# A nanobody against a CsbD-like protein

A tryptophan in a loop, flanked by valines on one side and acidic residues on the other, marks this site on a CsbD-like domain-containing protein from Gammaproteobacteria.

Target sequence: MSRILADIIKGKWRELVGTARVVWDELTVAELIGSEGDTQKLANLIEERYQMSHEEAEKQVISFFERSRTL

Starting nanobody (VHH): EVQLVESGGGLVQPGGSLRLSCAASGFISSIFAMSWVRQAPGKGLEWVATIKTKRGETYYVDSVKGRFTISRDNAKKSLYLQMNSLRAEDTAVYYCARPLFPGFLSEYFLDFAHRGQGTLVTVSS

Predicted starting complex, target first:
Amino acid sequence: MSRILADIIKGKWRELVGTARVVWDELTVAELIGSEGDTQKLANLIEERYQMSHEEAEKQVISFFERSRTL
Amino acid sequence: EVQLVESGGGLVQPGGSLRLSCAASGFISSIFAMSWVRQAPGKGLEWVATIKTKRGETYYVDSVKGRFTISRDNAKKSLYLQMNSLRAEDTAVYYCARPLFPGFLSEYFLDFAHRGQGTLVTVSS
Repeated sequence: MSRILADIIKGKWRELVGTARVVWDELTVAELIGSEGDTQKLANLIEERYQMSHEEAEKQVISFFERSRTL
Repeated sequence: EVQLVESGGGLVQPGGSLRLSCAASGFISSIFAMSWVRQAPGKGLEWVATIKTKRGETYYVDSVKGRFTISRDNAKKSLYLQMNSLRAEDTAVYYCARPLFPGFLSEYFLDFAHRGQGTLVTVSS
């Protein structure tokens, strides 16, 4: 049961990986898939790759999901 | 904090040229895409051009292609817009801006931009 839900979540994130690659084009597809859409994993990747504060990186991720939901 | 200061605007005749500069301070990383946007009198913001840092890819709104060239000098932390063959419809306050996301997606150009005070370009015959 929980594995089925996890597969659905991973599927939804995979639909967004293409857009994520465009807005964070220094992250690889493998890194994005490996994050599984987890806000903290994504924020850590962005913080490290773009040398921004963790707070700014979290704002990036939150903004991305908000815009993806309304598009 | 991020601060952006535009300069180089002025009055110019149609067909003339101007070069706009943008000095960046604060934590603006050379890895962010940077943009020029403009606002004509009584109008909303219009995206003009974007340059990505890592590969130097450039993007322009159709109305300025072939006339404007965006560039950056990472050592000087400066962004430039060379404007040639200026037209009356190019009259606007020009702003340099950091987009919300480091990469460029044109649908998001108005999102959370750090931008300066602007520099006025007037093209008048």

All structures and effects on binding were computed, not measured. Numbering is sequential along each chain and follows no antibody scheme.

In the starting model, CDR3 lay across target V22, V23, W24, Y50 and the helix running from E56 to R67. CDR1 met target Y50 and M52, while CDR2 faced target D25 and E26. Each variant was made from the running best, initially this design.

## 1. R55G + Y108F + D111E

This variant scored about level with the start and was not kept. In CDR3, F108 retained the tyrosine's contacts with target V23 and R67 and added L71, while E111 preserved the salt bridge to target R67. CDR2's R55 had only grazed target E26, so the interface chemistry changed little.

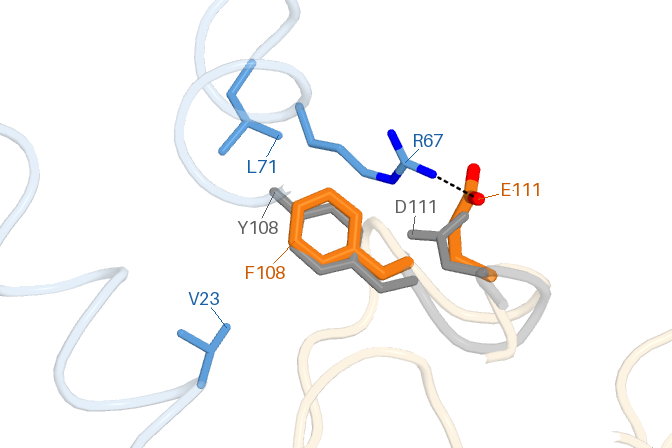
Y108F and D111E beside target V23, R67 and L71, with old side chains gray, new ones orange and target residues blue. Each close-up shows one of several predicted models, with close polar atoms joined by dashes; the discussion ignores those that don't recur across predictions.

## 2. L100A + P102Q + Y108W

Predicted binding was far weaker with these CDR3 substitutions, and no reliable pose emerged. L100's backbone had hydrogen-bonded to target Q60, and P102 had rested against target W24 and Y50. A flexible, polar glutamine may suit those rings poorly, though the other substitutions could also be responsible.

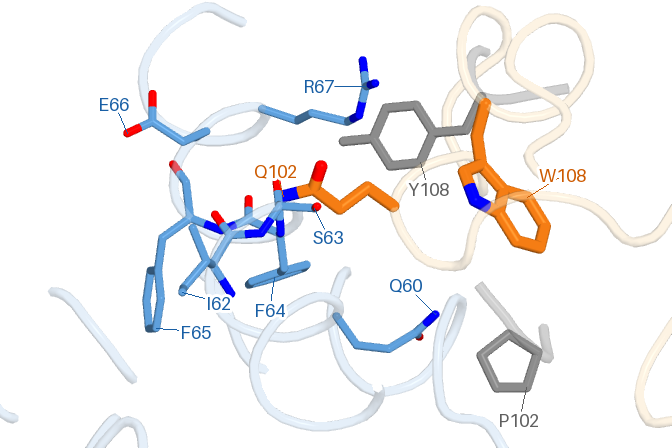
P102Q and Y108W laid onto the earlier pose, with target residues including Q60, F64 and R67.

## 3. L105H

L105H was expected to help and became the running best. This CDR3 histidine lay against target V22 and V23 just as leucine had, so the contacts do not explain the gain.

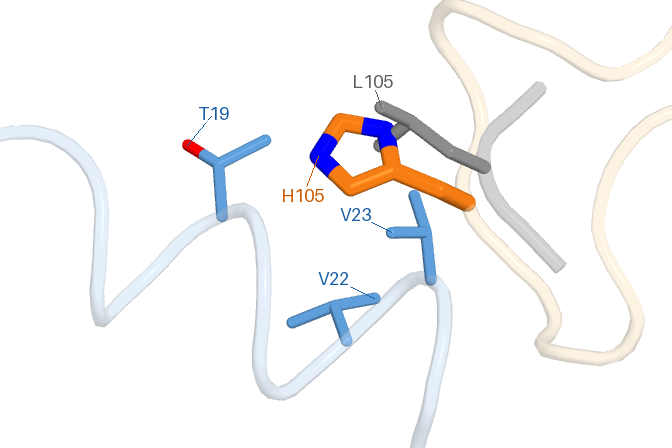
L105H beside target T19, V22 and V23.

## 4. R98S

R98S scored below the running best. The CDR3 arginine had formed a salt bridge with target E56, whereas the short, neutral serine made no lasting contact. Losing the charge pair probably explains the decline, although binder H105 also left target V23.

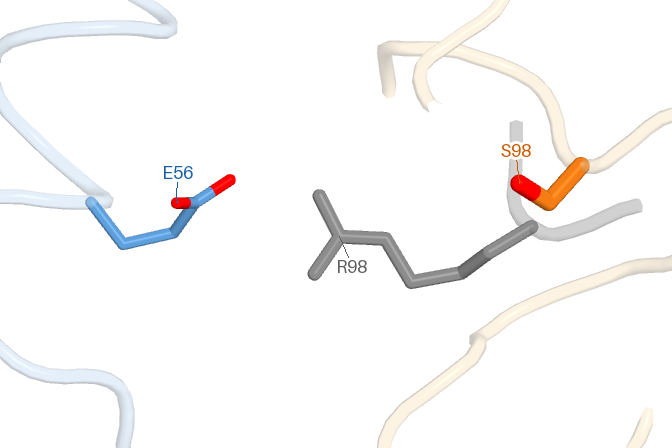
R98S beside target E56.

## 5. P102A + F104E + D111N

Together, these substitutions were expected to hurt greatly, and the nanobody could not be placed with confidence. They removed the proline ring beside target W24 and Y50, put an acid near target V22, and neutralized the partner of target R67. Their separate costs remained unknown.

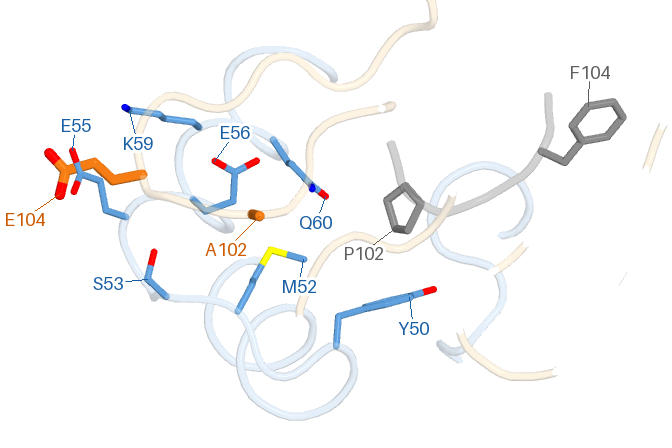
P102A and F104E laid onto the earlier pose, with target residues including Y50, M52, E56 and Q60.

## 6. F104K

F104K weakened predicted binding. The CDR3 phenylalanine had only brushed target V22, and lysine gained a backbone hydrogen bond to target D25. However, binder K54 lost its salt bridge to target E26 and binder H105 left target V23, which may have outweighed the new bond.

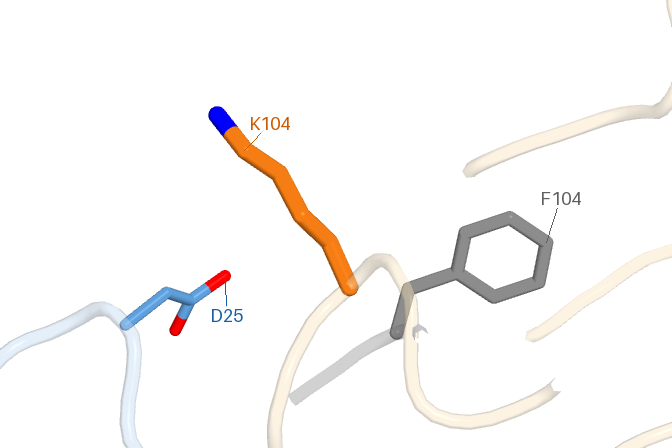
F104K beside target D25.

## 7. F101G

F101G scored far below the running best. The CDR3 ring had nestled among target V23, W24, Q60, S63 and F64. Glycine gave no dependable pose, presumably because it left this largely hydrophobic patch uncovered.

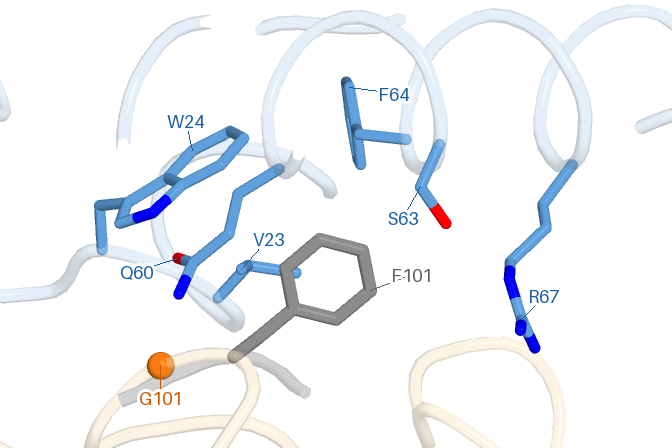
F101G amid target V23, W24, Q60, S63, F64 and R67.

## 8. T53G

Predicted binding was stronger with T53G, which was carried forward alongside L105H. Neither residue at this CDR2 position touched the target steadily, and binder F101 lost its contact with target S63. Glycine may have eased the loop's conformation, but the contacts offer no explanation.

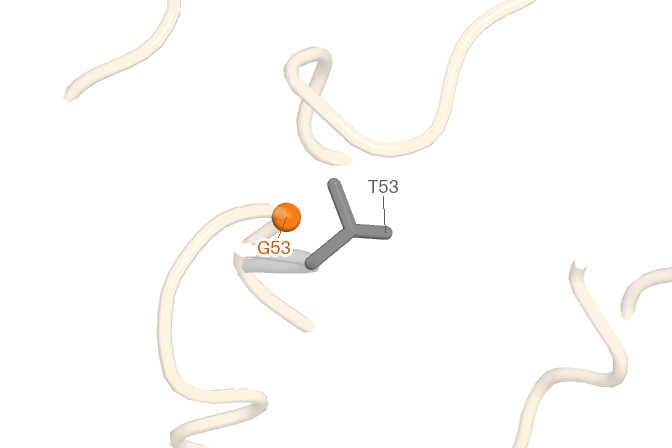
T53G, with no target residue close enough to be drawn.

## 9. F101I

F101I was expected to hurt severely and left the pose uncertain. Isoleucine is hydrophobic, but it is smaller than phenylalanine and branches near the backbone. The patch around target W24 and F64 apparently called for the reach or flat face of a ring.

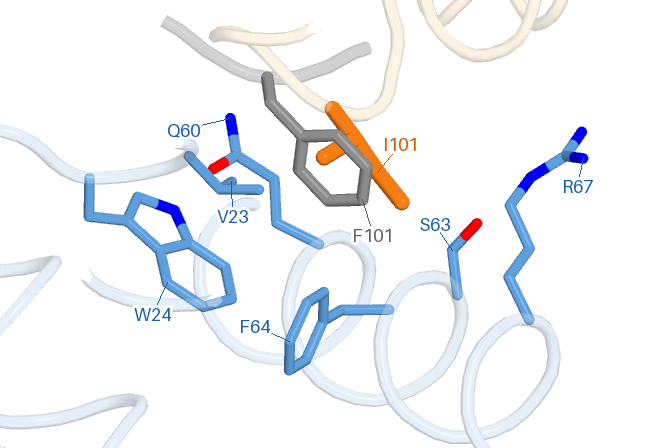
F101I amid target V23, W24, Q60, S63, F64 and R67.

## 10. P102M

With P102M, predicted binding was far weaker and no convincing complex formed. Proline had touched target W24 and Y50 while restricting the CDR3 backbone. In this version of the loop, losing that restraint or fitting a longer side chain may have been costly.

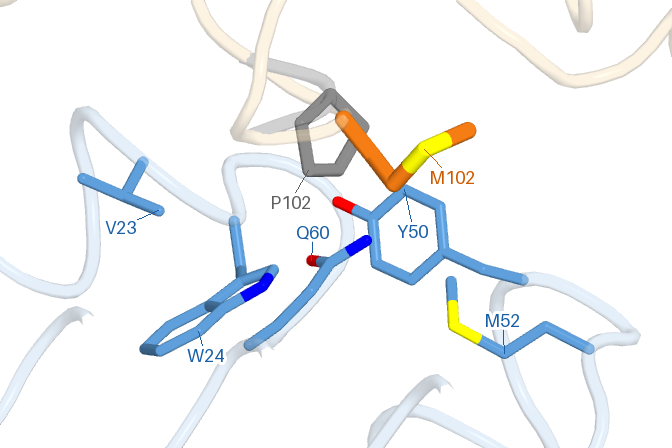
P102M beside target V23, W24, Y50, M52 and Q60.

## 11. Y108H

Y108H scored below the running best. Tyrosine had covered target T19, V23 and R67; histidine hydrogen-bonded to R67 and touched L71 but gave up T19 and V23. Binder F109 took up those two contacts, yet the exchange apparently did not make up for the larger ring's packing.

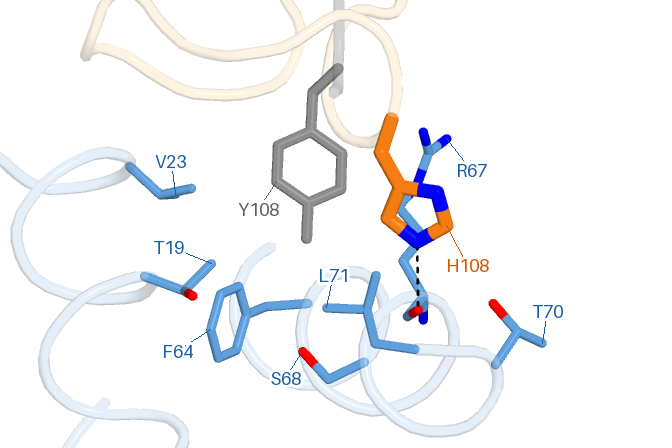
Y108H with target residues including T19, V23, R67 and L71.

## 12. P102M + S106P + F109A

This variant scored far above the running best and replaced it. M102 kept the contacts with target W24 and Y50, reached M52 and Q60, and formed a backbone-to-backbone hydrogen bond with target V23. Binder positions 106 and 109 had no steady contacts before or after.

Because P102M alone had fared badly in the same background, S106P, F109A or both made the difference. One possibility is that the new proline restored loop restraint, letting methionine settle against the target's aromatic rings.

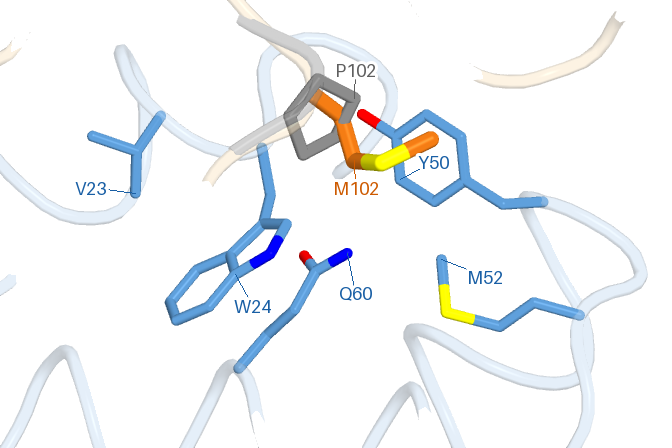
P102M beside target V23, W24, Y50, M52 and Q60.

## 13. K54F + F101L + F104N

Predicted binding fell steeply with this combination, and the pose was unresolved. Binder K54 and F104 had only skimmed target R49 and V22, respectively. Loss of the well-embedded F101 ring is therefore the likeliest cause, though it was not isolated here.

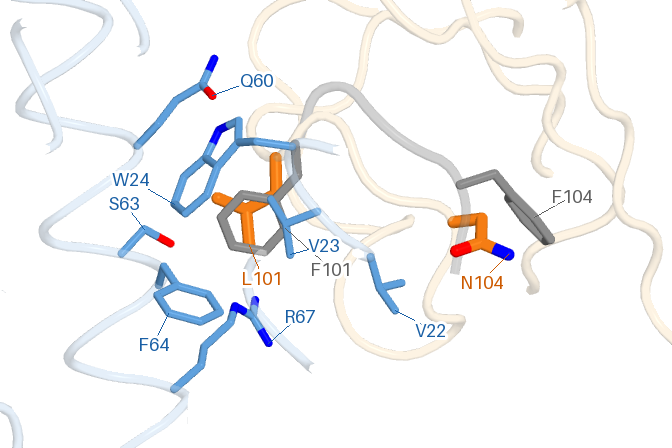
F101L and F104N with target residues including V22, W24 and F64.

## 14. F32K + M102S + G103Y

These substitutions were expected to hurt badly and yielded no trustworthy pose. CDR1's F32 had leaned on target E56, while M102 and G103 had both hydrogen-bonded to the backbone of target V23. Serine lacks methionine's nonpolar reach, and tyrosine may have crowded the close backbone pairing.

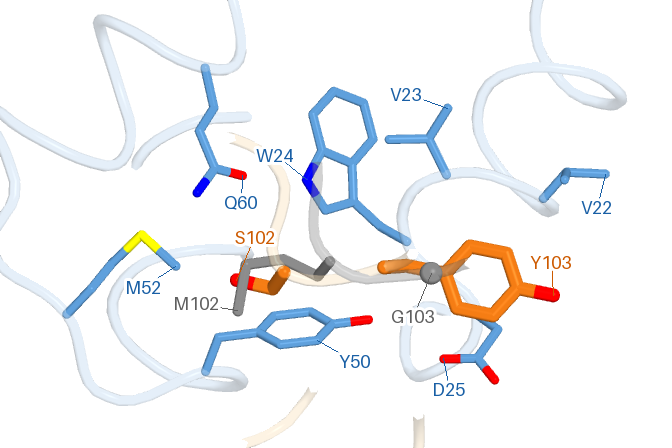
M102S and G103Y with target residues including V23, W24 and Y50.

## 15. F101I

Tried in the remodelled CDR3, F101I scored far below the running best. Phenylalanine had contacted target V23, W24, Q60, S63, F64 and R67; isoleucine kept only V23. The salt bridge from binder R98 to target E56 also vanished, suggesting that the ring helped seat the surrounding loop.

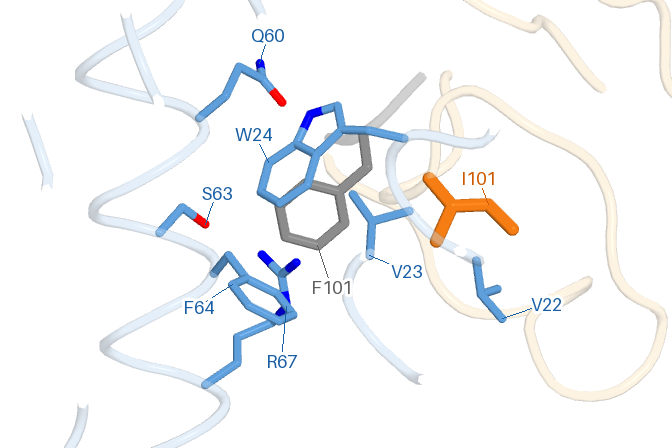
F101I with target residues including V23, W24, Q60 and F64.

## 16. F32R + H105W + Y108W

This set made predicted binding much weaker, with no reliable placement. Binder H105 had lain against target V22, and Y108 against target T19, V23 and R67. The tryptophans may have been too bulky there, and any attraction between R32 and target E56 did not rescue the variant.

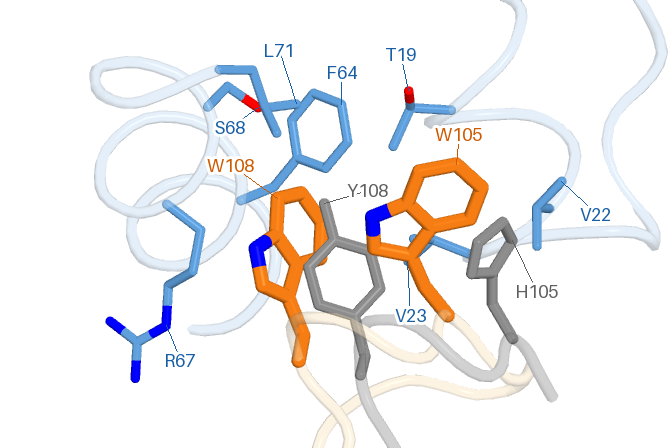
Y108W and H105W with target residues including T19, V22, V23 and R67.

## 17. F32L + F101N + Y108F

The variant scored far below the running best and had no well-defined pose. Y108F had been tolerated within variant 1, so suspicion falls mainly on the small, polar asparagine replacing the ring against target W24 and F64. F32L may also have contributed.

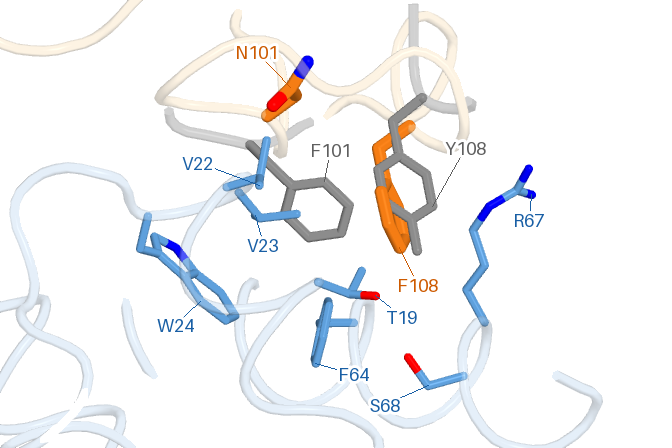
Y108F and F101N with target residues including V23, W24, F64 and R67.

## 18. K54R + M102P + H105S

This combination was expected to hurt and was set aside. R54 gained a salt bridge with target E26 and a hydrogen bond to the backbone of target R49. However, S105 scarcely reached target V22, and P102 lost target M52, Q60 and the hydrogen bond to V23, which proline has no backbone NH to donate. These losses plausibly outweighed the gains in CDR2.

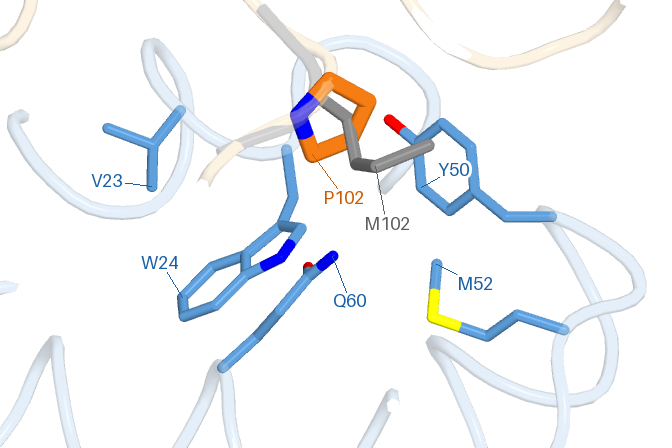
M102P beside target V23, W24, Y50, M52 and Q60.

## What this target wants from a binder

The best design was variant 12, carrying T53G + P102M + L105H + S106P + F109A. It scored far above the start, with a confidently predicted interface.

Final sequence: EVQLVESGGGLVQPGGSLRLSCAASGFISSIFAMSWVRQAPGKGLEWVATIKGKRGETYYVDSVKGRFTISRDNAKKSLYLQMNSLRAEDTAVYYCARPLFMGFHPEYALDFAHRGQGTLVTVSS

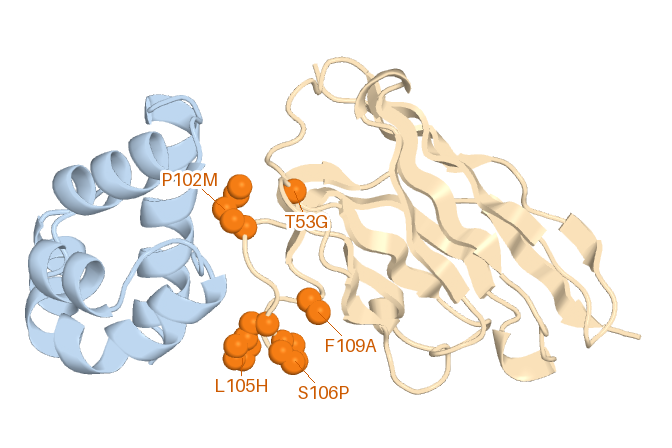
The final complex, with the target pale blue, the binder pale orange and side chains that differ from the start as orange spheres.

The predictions favor an interface carried by CDR3, with phenylalanine at binder position 101 against target V23, W24 and F64. Beside it, M102 and G103 pair with the backbone of target V23, and methionine extends across W24, Y50 and M52, although it was favored only together with S106P + F109A.

Around this core, the predictions favor arginine over serine at binder position 98, opposite target E56, and tyrosine over histidine at 108, against target V23 and R67. Either acid at binder position 111 preserved the salt bridge to R67. Binder H105 and G53 were preferred for reasons the contacts did not reveal.

The predictions argue against smaller or nonaromatic residues at binder position 101, lysine at 104 and, less certainly, added bulk at 103, 105 or 108. New hydrogen bonds at the rim did not improve predicted binding when established packing was lost in exchange.